The target is flavin reductase from Micromonospora: MTTHGPVMPIWSCGGCGLPWPCTTRKRELRAEYADAPVSLALYLGGYLVQATEDMPWTPAGVLHRRFLGWARR

The starting antibody Fv, with heavy (H:) and light (L:) chains each numbered sequentially: VH: QVQLVQSGAEVKKPGASVKVSCKASGYTFTSQAIHWVRQAPGQGLEWMGYIDPDDGGTSYHQNFKDRVTMTRDTSISTAYMELSRLRSDDTAVYYCARVRISKRTLRLEEIWGQGTTVTVSS VL: DIVMSQSPSSLSASVGDRVTITCKSSQSLLDSAYLKSPSAWYQQKPGKSPKLLIYWLSNRASGVPDRFSGSGSGTDFTLTISSLQPEDFATYYCQQSDDEWTFGQGTKLEIK

Backbone model:
């Protein structure tokens, strides 16, 4: 397991203090899922569902961009 | 009594390198990233990057990535920042800092080292 | 690269005054609404390390007096000191921590 996991319900990275997913976690996930973009989207989608429950005041488009928008390449 | 204690002042010539140390005590060193920030005389704060002491992974600010190397020695709970090809405008106080988020209270805590003055002059 | 533009660069005020320091980011921060925005404010006195005052937009760090408050929305962030005390004369920096740390240029708060 990574040391760069989210501290819920605030969704800050426990390892570096930056918002999750942080730069380090994104780099790790890009390497792990290099040829598996659908699997990465499913992995992040599970976290997005939890994040919408934890941050109901944040527009869903903002959370979608935060969790999934960086992974489109 | 969590603290970060940094190495002493350095005077260097242009073109040299400097390696600043940051020794952690009072907490588990490998659990939290160590950030490095510098401040030139009379100027603001400039983030340089961080190191994850657990695996040694780093994230560098673009302005420093070609000249900075961050390392650590877990046996002595010490992080290092090395800046190469020094210029006179690298004259600054260099700080290390650690950020912790308590999972119990969900509060953020920061501890800063005392700073290390690096002077680059011919 | 997010730029934090802080104003004013210096400010003279008297003990007891209410002061406001503003900071503007070049783009919206990752979670720029409410308590989870990755913005912070620091105080620094000459010869000392920076001291965290406010994190995640409006949370006061441990030991920080109630007279310090943070607020903001979108790209605009504000530090307010409701009644200046003698120990509050210092330089103040805003910071964003969206994917890296970026600091504002600083505001030097001086006694009038």
């Amino acid at each position: 397991m990574t040391t760069h996991g989210p501290v819920m319900p605030i969704w800050s990275c426990g390892g570096c203090g930056l918002p999750w997913p942080c730069t380090t976690r994104k780099r790790e996930l890009r390497a792990e899922y290099a040829d598996a973009p659908v699997s990465l989207a499913l992995y992040l989608g599970g976290y997005l569902v939890q994040a919408t429950e934890d941050m109901p005041w944040t527009p869903a488009g903002v959370l979608h961009r935060r969790f999934l928008g960086w992974a489109r390449r | 009594q969590v603290q970060l204690v940094q190495s002493g002042a350095e005077v260097k010539k242009p073109g040299a390198s400097v390696k600043v140390s940051c020794k952690a005590s009072g907490y588990t060193f490998t659990s939290q990233a160590i950030h490095w920030v510098r401040q030139a005389p009379g100027q603001g704060l400039e983030w340089m990057g961080y190191i994850d002491p657990d695996d040694g992974g780093t994230s560098y600010h673009q302005n420093f990535k070609d000249r900075v190397t961050m390392t650590r020695d877990t046996s002595i709970s010490t992080a290092y920042m090395e800046l190469s090809r020094l210029r006179s405008d690298d004259t600054a106080v260099y700080y290390c800092a650690r950020v912790r988020i308590s999972k119990r209270t969900l509060r953020l805590e920061e501890i800063w080292g005392q700073g290390t003055t690096v002077t680059v002059s011919s | 690269d997010i730029v934090m533009s802080q104003s004013p660069s210096s400010l003279s005020a008297s003990v007891g005054d209410r002061v406001t320091i503003t900071c503007k980011s070049s783009q919206s921060l990752l979670d720029s609404a409410y308590l989870k925005s990755p913005s912070a404010w620091y105080q620094q006195k000459p010869g000392k390390s920076p001291k965290l005052l406010i994190y995640w937009l409006s949370n006061r760090a441990s030991g920080v007096p109630d007279r310090f408050s943070g607020s903001g929305s979108g790209t605009d962030f504000t530090l307010t000191i409701s009644s200046l005390q003698p120990e509050d004369f210092a330089t103040y920096y805003c910071q964003q921590s969206d994917d890296e740390w970026t600091f504002g240029q600083g505001t030097k708060l001086e006694i009038k």

All structures and binding effects here are computed, not measured.

## H:D54K

H:Asp54, in CDR-H2, rests against target Thr3. Would H:D54K be a step backward?

No, it is a predicted step forward, and it is kept. Lysine retains the Thr3 contact and hydrogen-bonds to the backbone of target Met1, probably thanks to its longer reach.

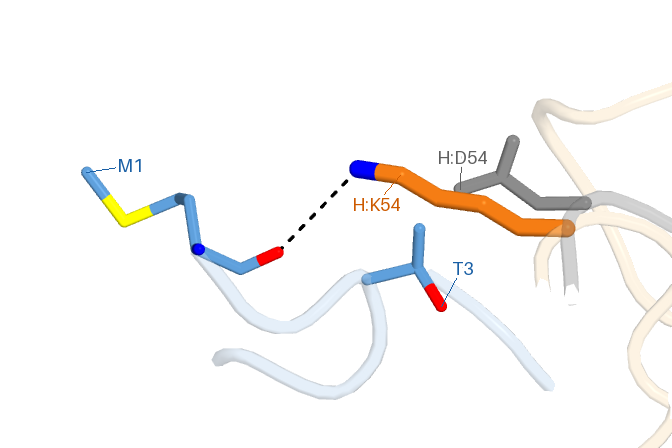
H:D54K beside target Met1 and Thr3, with the old side chain gray, the new one orange and target residues blue. In every panel, a dashed line is a polar contact in that particular model; a bond that most other predictions lack is treated as absent in the text.

## H:I101F

In CDR-H3, H:Ile101 packs against target Val7. Does H:I101F deserve priority?

No, predicted binding falls sharply. The mutant has no reliable modelled pose, so crowding by the larger ring is only a guess.

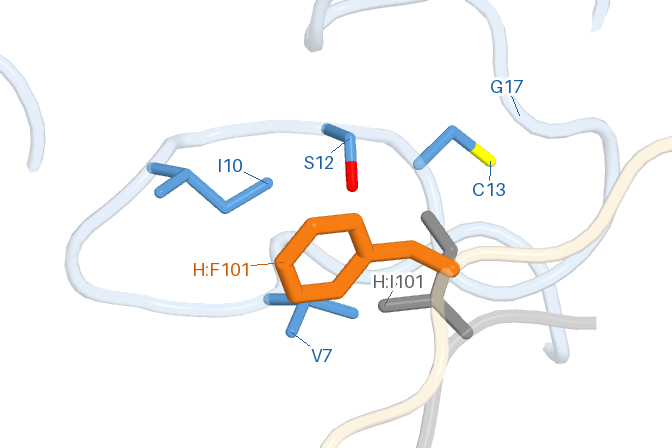
H:I101F among target Val7, Ile10 and Ser12.

## L:L30V and L:E100D

L:Leu30 in CDR-L1 contacts target Pro19 and Arg66, while L:Glu100 in CDR-L3 grazes target Leu18. Do L:L30V and L:E100D favor or disfavor complex formation?

Neither, by prediction, so they are dropped. Both shorter side chains keep their chemistry and contacts, which may explain the tie. A new hydrogen bond from the L:Asp31 backbone to Arg66 brings no evident gain.

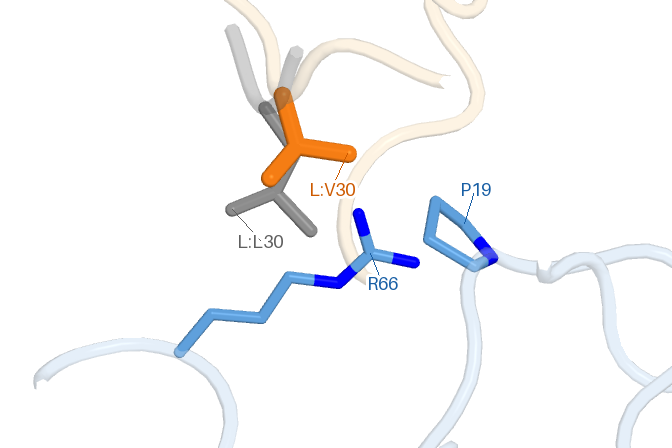
L:L30V with target Pro19 and Arg66.

## H:I101L

Is H:I101L, which swaps the isoleucine on target Val7 for its isomer, harmful or helpful?

Very harmful, the prediction says, and again no dependable pose emerges. Leucine matches isoleucine in size and greasiness, so the site seems to care where the side chain branches.

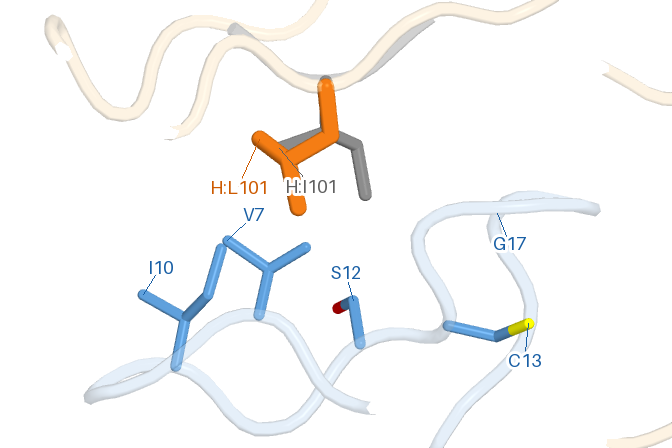
H:I101L among target Val7, Ile10 and Ser12.

## H:K54D and L:A33P

H:Lys54 engages target Met1 and Thr3, and L:Ala33 in CDR-L1 brushes target Trp57. How do H:K54D and L:A33P change binding?

They badly erode predicted binding. Proline settles against Trp57, but the Met1 bond disappears and aspartate only skims Thr3. H:Asp52 also loses its bond to Thr3, and L:Pro38 leaves target Pro19. Undoing the helpful lysine probably explains part of the drop.

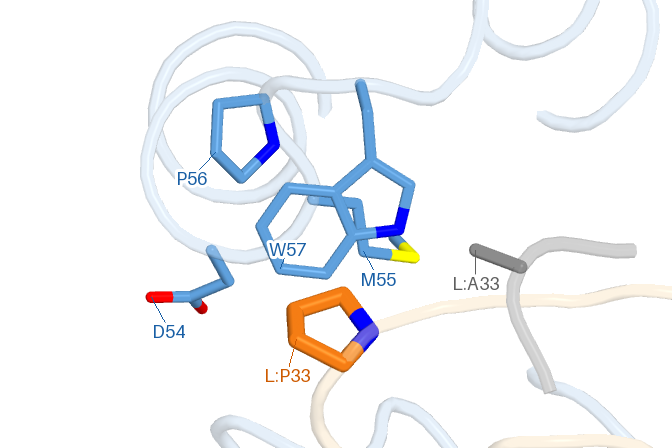
L:A33P near target Pro56 and Trp57, with the old binder overlaid on the new pose.

## H:L106A

H:Leu106 in CDR-H3 lies against target Pro9. Would one expect H:L106A to bind less well than the best design so far?

Yes, weaker binding is expected. Alanine touches target Ile10 instead, and its lone methyl group is probably a poor substitute for leucine's broad nonpolar surface.

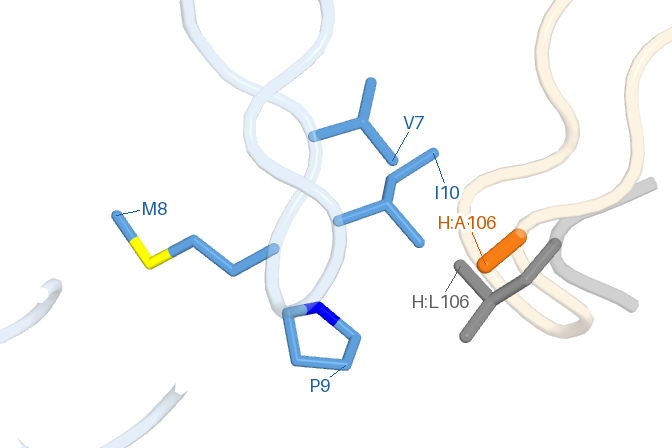
H:L106A alongside target Val7 through Ile10.

## H:D55G and L:D31E

H:Asp55 in CDR-H2 sits near target Glu28, another negative charge, and L:Asp31 in CDR-L1 skims target Met55 and Thr58. Would H:D55G with L:D31E set the binder back?

No, the prediction is more like standing still, and neither is kept. The charge pairing disappears, the L:Glu31 backbone bonds to Thr58, H:Asp52 meets target Thr24, and L:Ser32 meets Met55. However, L:Pro38 loses target Pro19, so gains and losses may cancel.

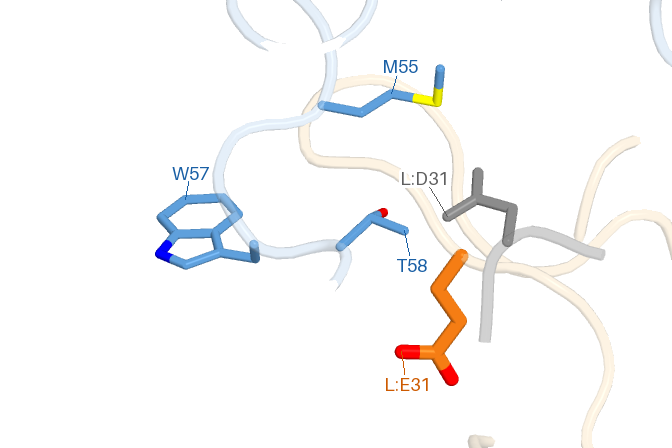
L:D31E with target Met55, Trp57 and Thr58.

## H:Y50T and L:L30D

H:Tyr50 in CDR-H2 presses on target His4 and Cys16 and hydrogen-bonds to Thr24. L:Leu30 contacts target Pro19 and Arg66. Should a mutant with H:Y50T and L:L30D move up the queue?

No, predicted binding falls. Threonine scarcely reaches Thr24, and aspartate holds no lasting contact. Both sites lose nonpolar packing, so either could be responsible.

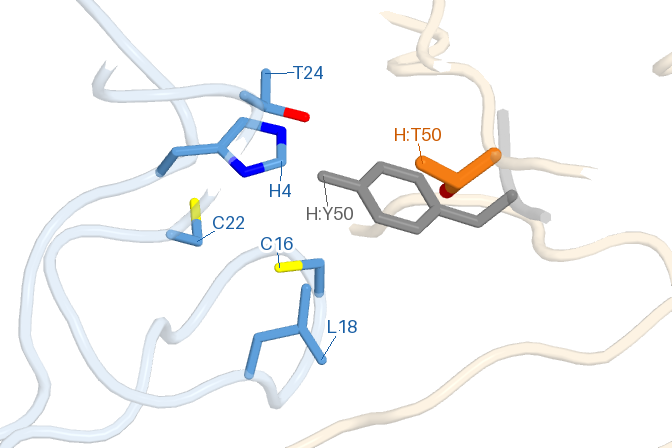
H:Y50T near target His4, Cys16 and Thr24.

## H:Y50F

H:Y50F removes just the hydroxyl that bonds to target Thr24. Is complex formation favored or disfavored?

Neither, as modelled, and tyrosine stays. Phenylalanine still covers target His4 and Cys16, suggesting that the ring matters more than the hydroxyl. A new bond from the L:Asp99 backbone to target Thr23 may also compensate.

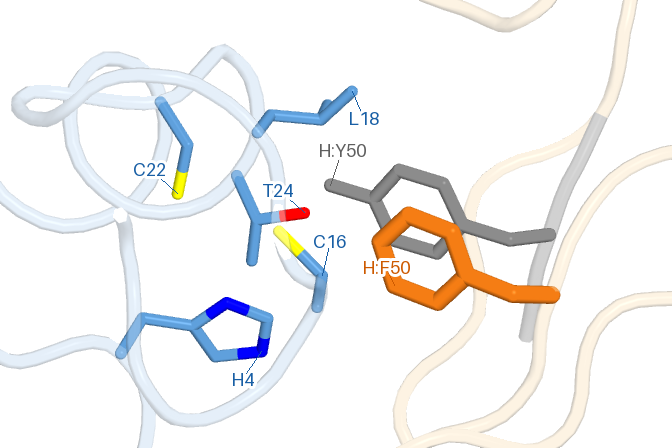
H:Y50F near target His4, Cys16 and Thr24.

## L:A33P and L:K36L

Within CDR-L1, L:Ala33 grazes target Trp57 and L:Lys36 leans on target Ile10. Do L:A33P and L:K36L help or harm the complex?

They are predicted to harm it. Leucine keeps the Ile10 contact, while proline merely brushes target Met55. These small contact changes do not explain the decline.

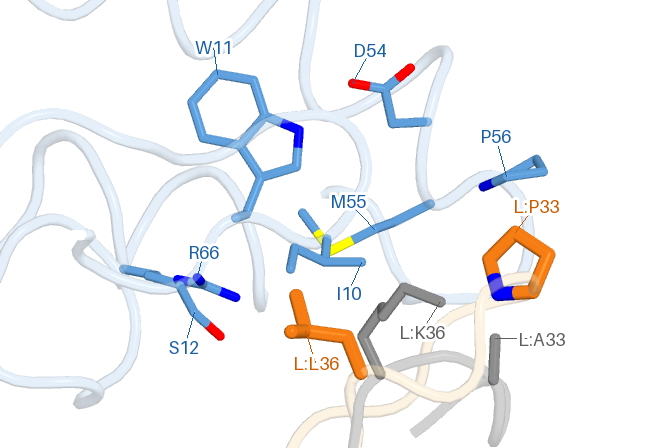
L:A33P and L:K36L near target Met55 and Ile10, with the old binder overlaid on the new pose.

## L:E100R

L:Glu100 makes only glancing contact with target Leu18. What does reversing its charge with L:E100R do?

It leaves predicted binding about as is, and is not adopted. Arginine touches Leu18 just as lightly, so charge seems to matter little here.

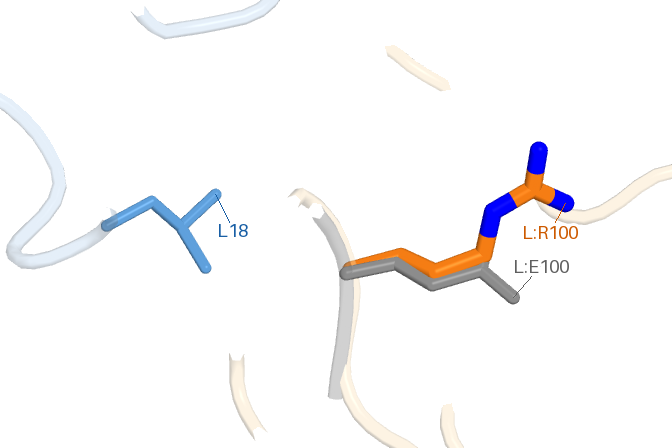
L:E100R beside target Leu18.

## L:K36Y and L:W101Y

L:Lys36 rests on target Ile10, and L:Trp101 in CDR-L3 hardly reaches target Leu18. Should we anticipate weaker binding from L:K36Y with L:W101Y?

No, better binding is expected, and both join the best design so far. L:Tyr36 spans target Pro9 and Ile10, while L:Tyr101 packs against Leu18 and hydrogen-bonds to the backbone of target Cys16. Together these apparently outweigh the loss of links from H:Asp52 and H:Lys54 to target Thr3, and from L:Leu30 to target Pro19.

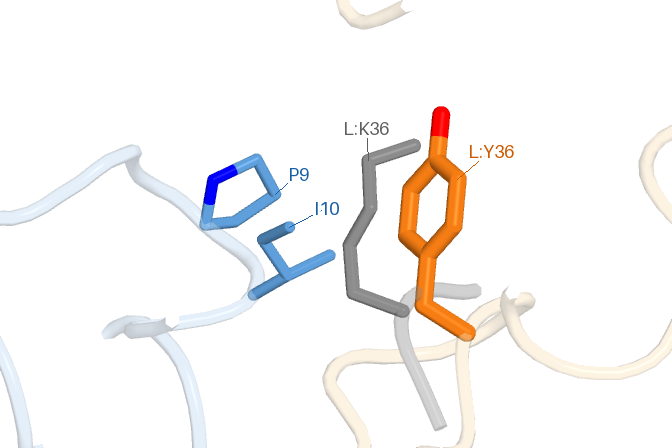
L:K36Y with target Pro9 and Ile10, the old binder overlaid on the new pose.

## H:Y50N

H:Tyr50 now covers target Cys16 and Leu18 and bonds to both the backbone and side chain of Thr24. Would H:Y50N be a step backward?

Yes, computed binding worsens. Asparagine loses the Thr24 bonds and only grazes Cys16 and Leu18. Since phenylalanine is tolerated in the earlier background, the missing ring is the likelier cause.

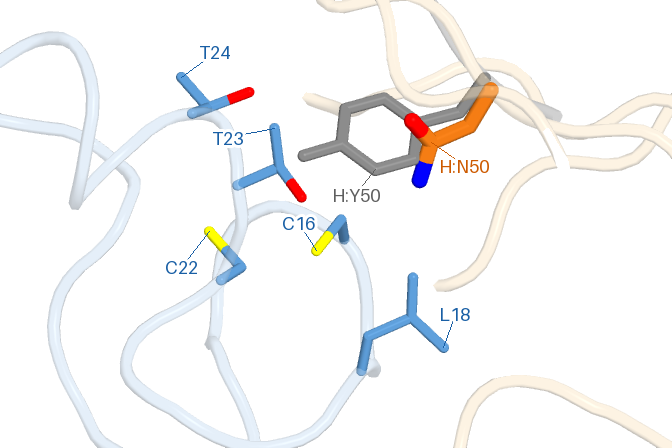
H:Y50N near target Cys16, Leu18 and Thr24.

## L:L30K and L:E100D

L:Leu30 now just brushes target Trp57 and Thr58, and L:Glu100 still skims target Leu18. Is L:L30K with L:E100D worth prioritizing?

No, predicted binding drops. Lysine reaches target Pro19 and Arg66, and aspartate stays marginal. H:Lys54 regains target Thr3 and L:Pro38 regains Pro19, but H:Tyr50 loses its packing with Leu18, as does H:Ser59 with target Thr23. The lost contacts may be the more valuable ones.

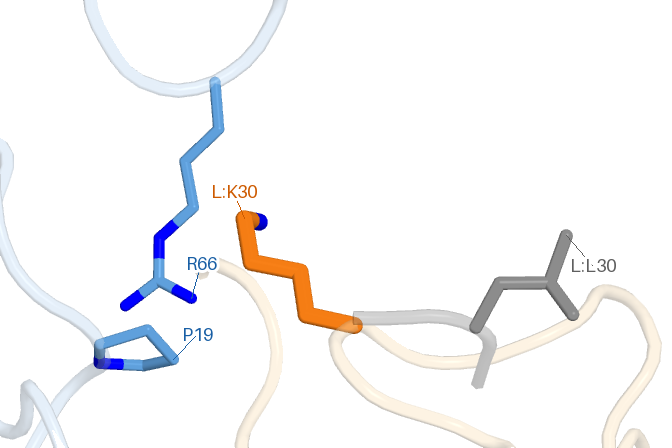
L:L30K with target Pro19 and Arg66, the old binder overlaid on the new pose.

## L:A33P and L:L35G

Neither L:Ala33 nor L:Leu35 in CDR-L1 now touches the target consistently. Do L:A33P and L:L35G favor or disfavor the complex?

They favor it in the prediction, and both are carried forward. Proline nestles against target Pro56 and Trp57, and neighboring L:Tyr34 gains target Asp54. Glycine makes no stable contact, but its flexibility may help the loop seat the rigid proline. L:A33P also appears in two losing mutants, so any benefit from it seems to depend on context.

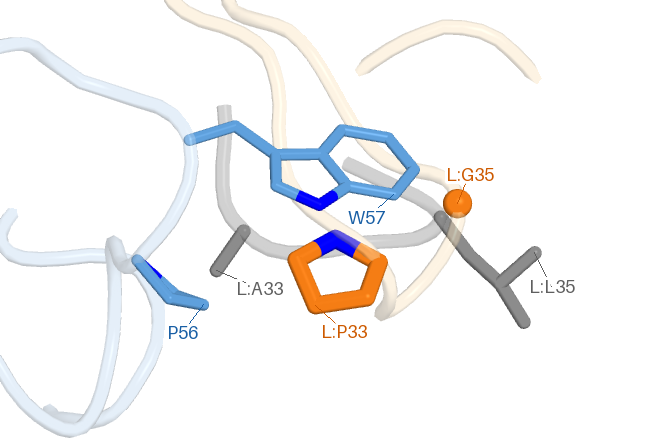
L:A33P and L:L35G near target Pro56 and Trp57, with the old binder overlaid on the new pose.

## H:Q32S

H:Gln32 in CDR-H1 lightly touches target Gly14 and Gly15. Would one expect H:Q32S to weaken binding?

No, comparable binding is expected, and glutamine stays. Serine grazes Gly15. H:Val99 gains target Cys16, and H:Ile101 gains target Ser12 and a backbone-to-backbone bond with Gly14. H:Leu106 loses target Pro9, however, which may offset these additions.

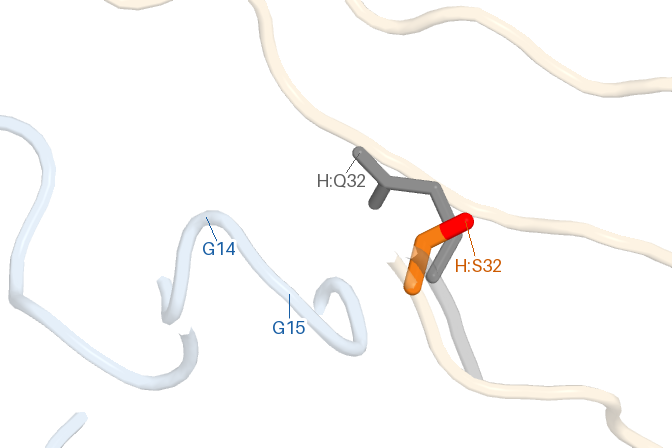
H:Q32S beside target Gly14 and Gly15.

## What this target wants

The best design overall carries H:D54K, L:A33P, L:L35G, L:K36Y and L:W101Y. It has a confidently modelled interface and is predicted to bind far better than the start.

Its sequence: VH: QVQLVQSGAEVKKPGASVKVSCKASGYTFTSQAIHWVRQAPGQGLEWMGYIDPKDGGTSYHQNFKDRVTMTRDTSISTAYMELSRLRSDDTAVYYCARVRISKRTLRLEEIWGQGTTVTVSS VL: DIVMSQSPSSLSASVGDRVTITCKSSQSLLDSPYGYSPSAWYQQKPGKSPKLLIYWLSNRASGVPDRFSGSGSGTDFTLTISSLQPEDFATYYCQQSDDEYTFGQGTKLEIK

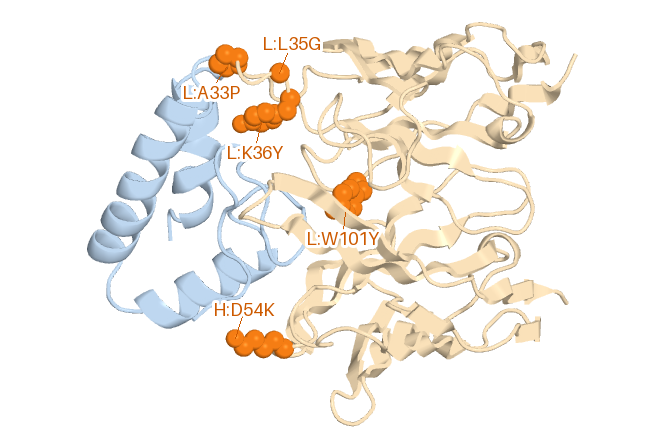
The final complex, with the target pale blue, the binder pale orange and side chains that differ from the start as orange spheres.

The predictions favor close nonpolar cover over target Val7, Pro9 and Ile10, supplied by the beta-branched H:Ile101, the bulky H:Leu106 and the rings of L:Tyr36 and L:Trp56. Around target Gly15, Cys16 and Leu18, they favor an aromatic ring at H:50, with H:Ala33, H:His35 and L:Tyr101 hydrogen-bonding to the target's backbone.

They also favor a lysine at H:54 that reaches target Met1, and a CDR-L1 with L:Pro33 and L:Gly35 that meets target Pro56 and Trp57. The light-chain gains come in pairs, so no single mutation there earns the credit.

The changes to avoid, by these predictions, are leucine or phenylalanine at H:101, alanine at H:106, a small polar residue at H:50 and aspartate at H:54. Charged residues at L:30 are also suspect, though they appear only in double mutants. Changes at the lightly engaged L:100 and H:32 make little predicted difference.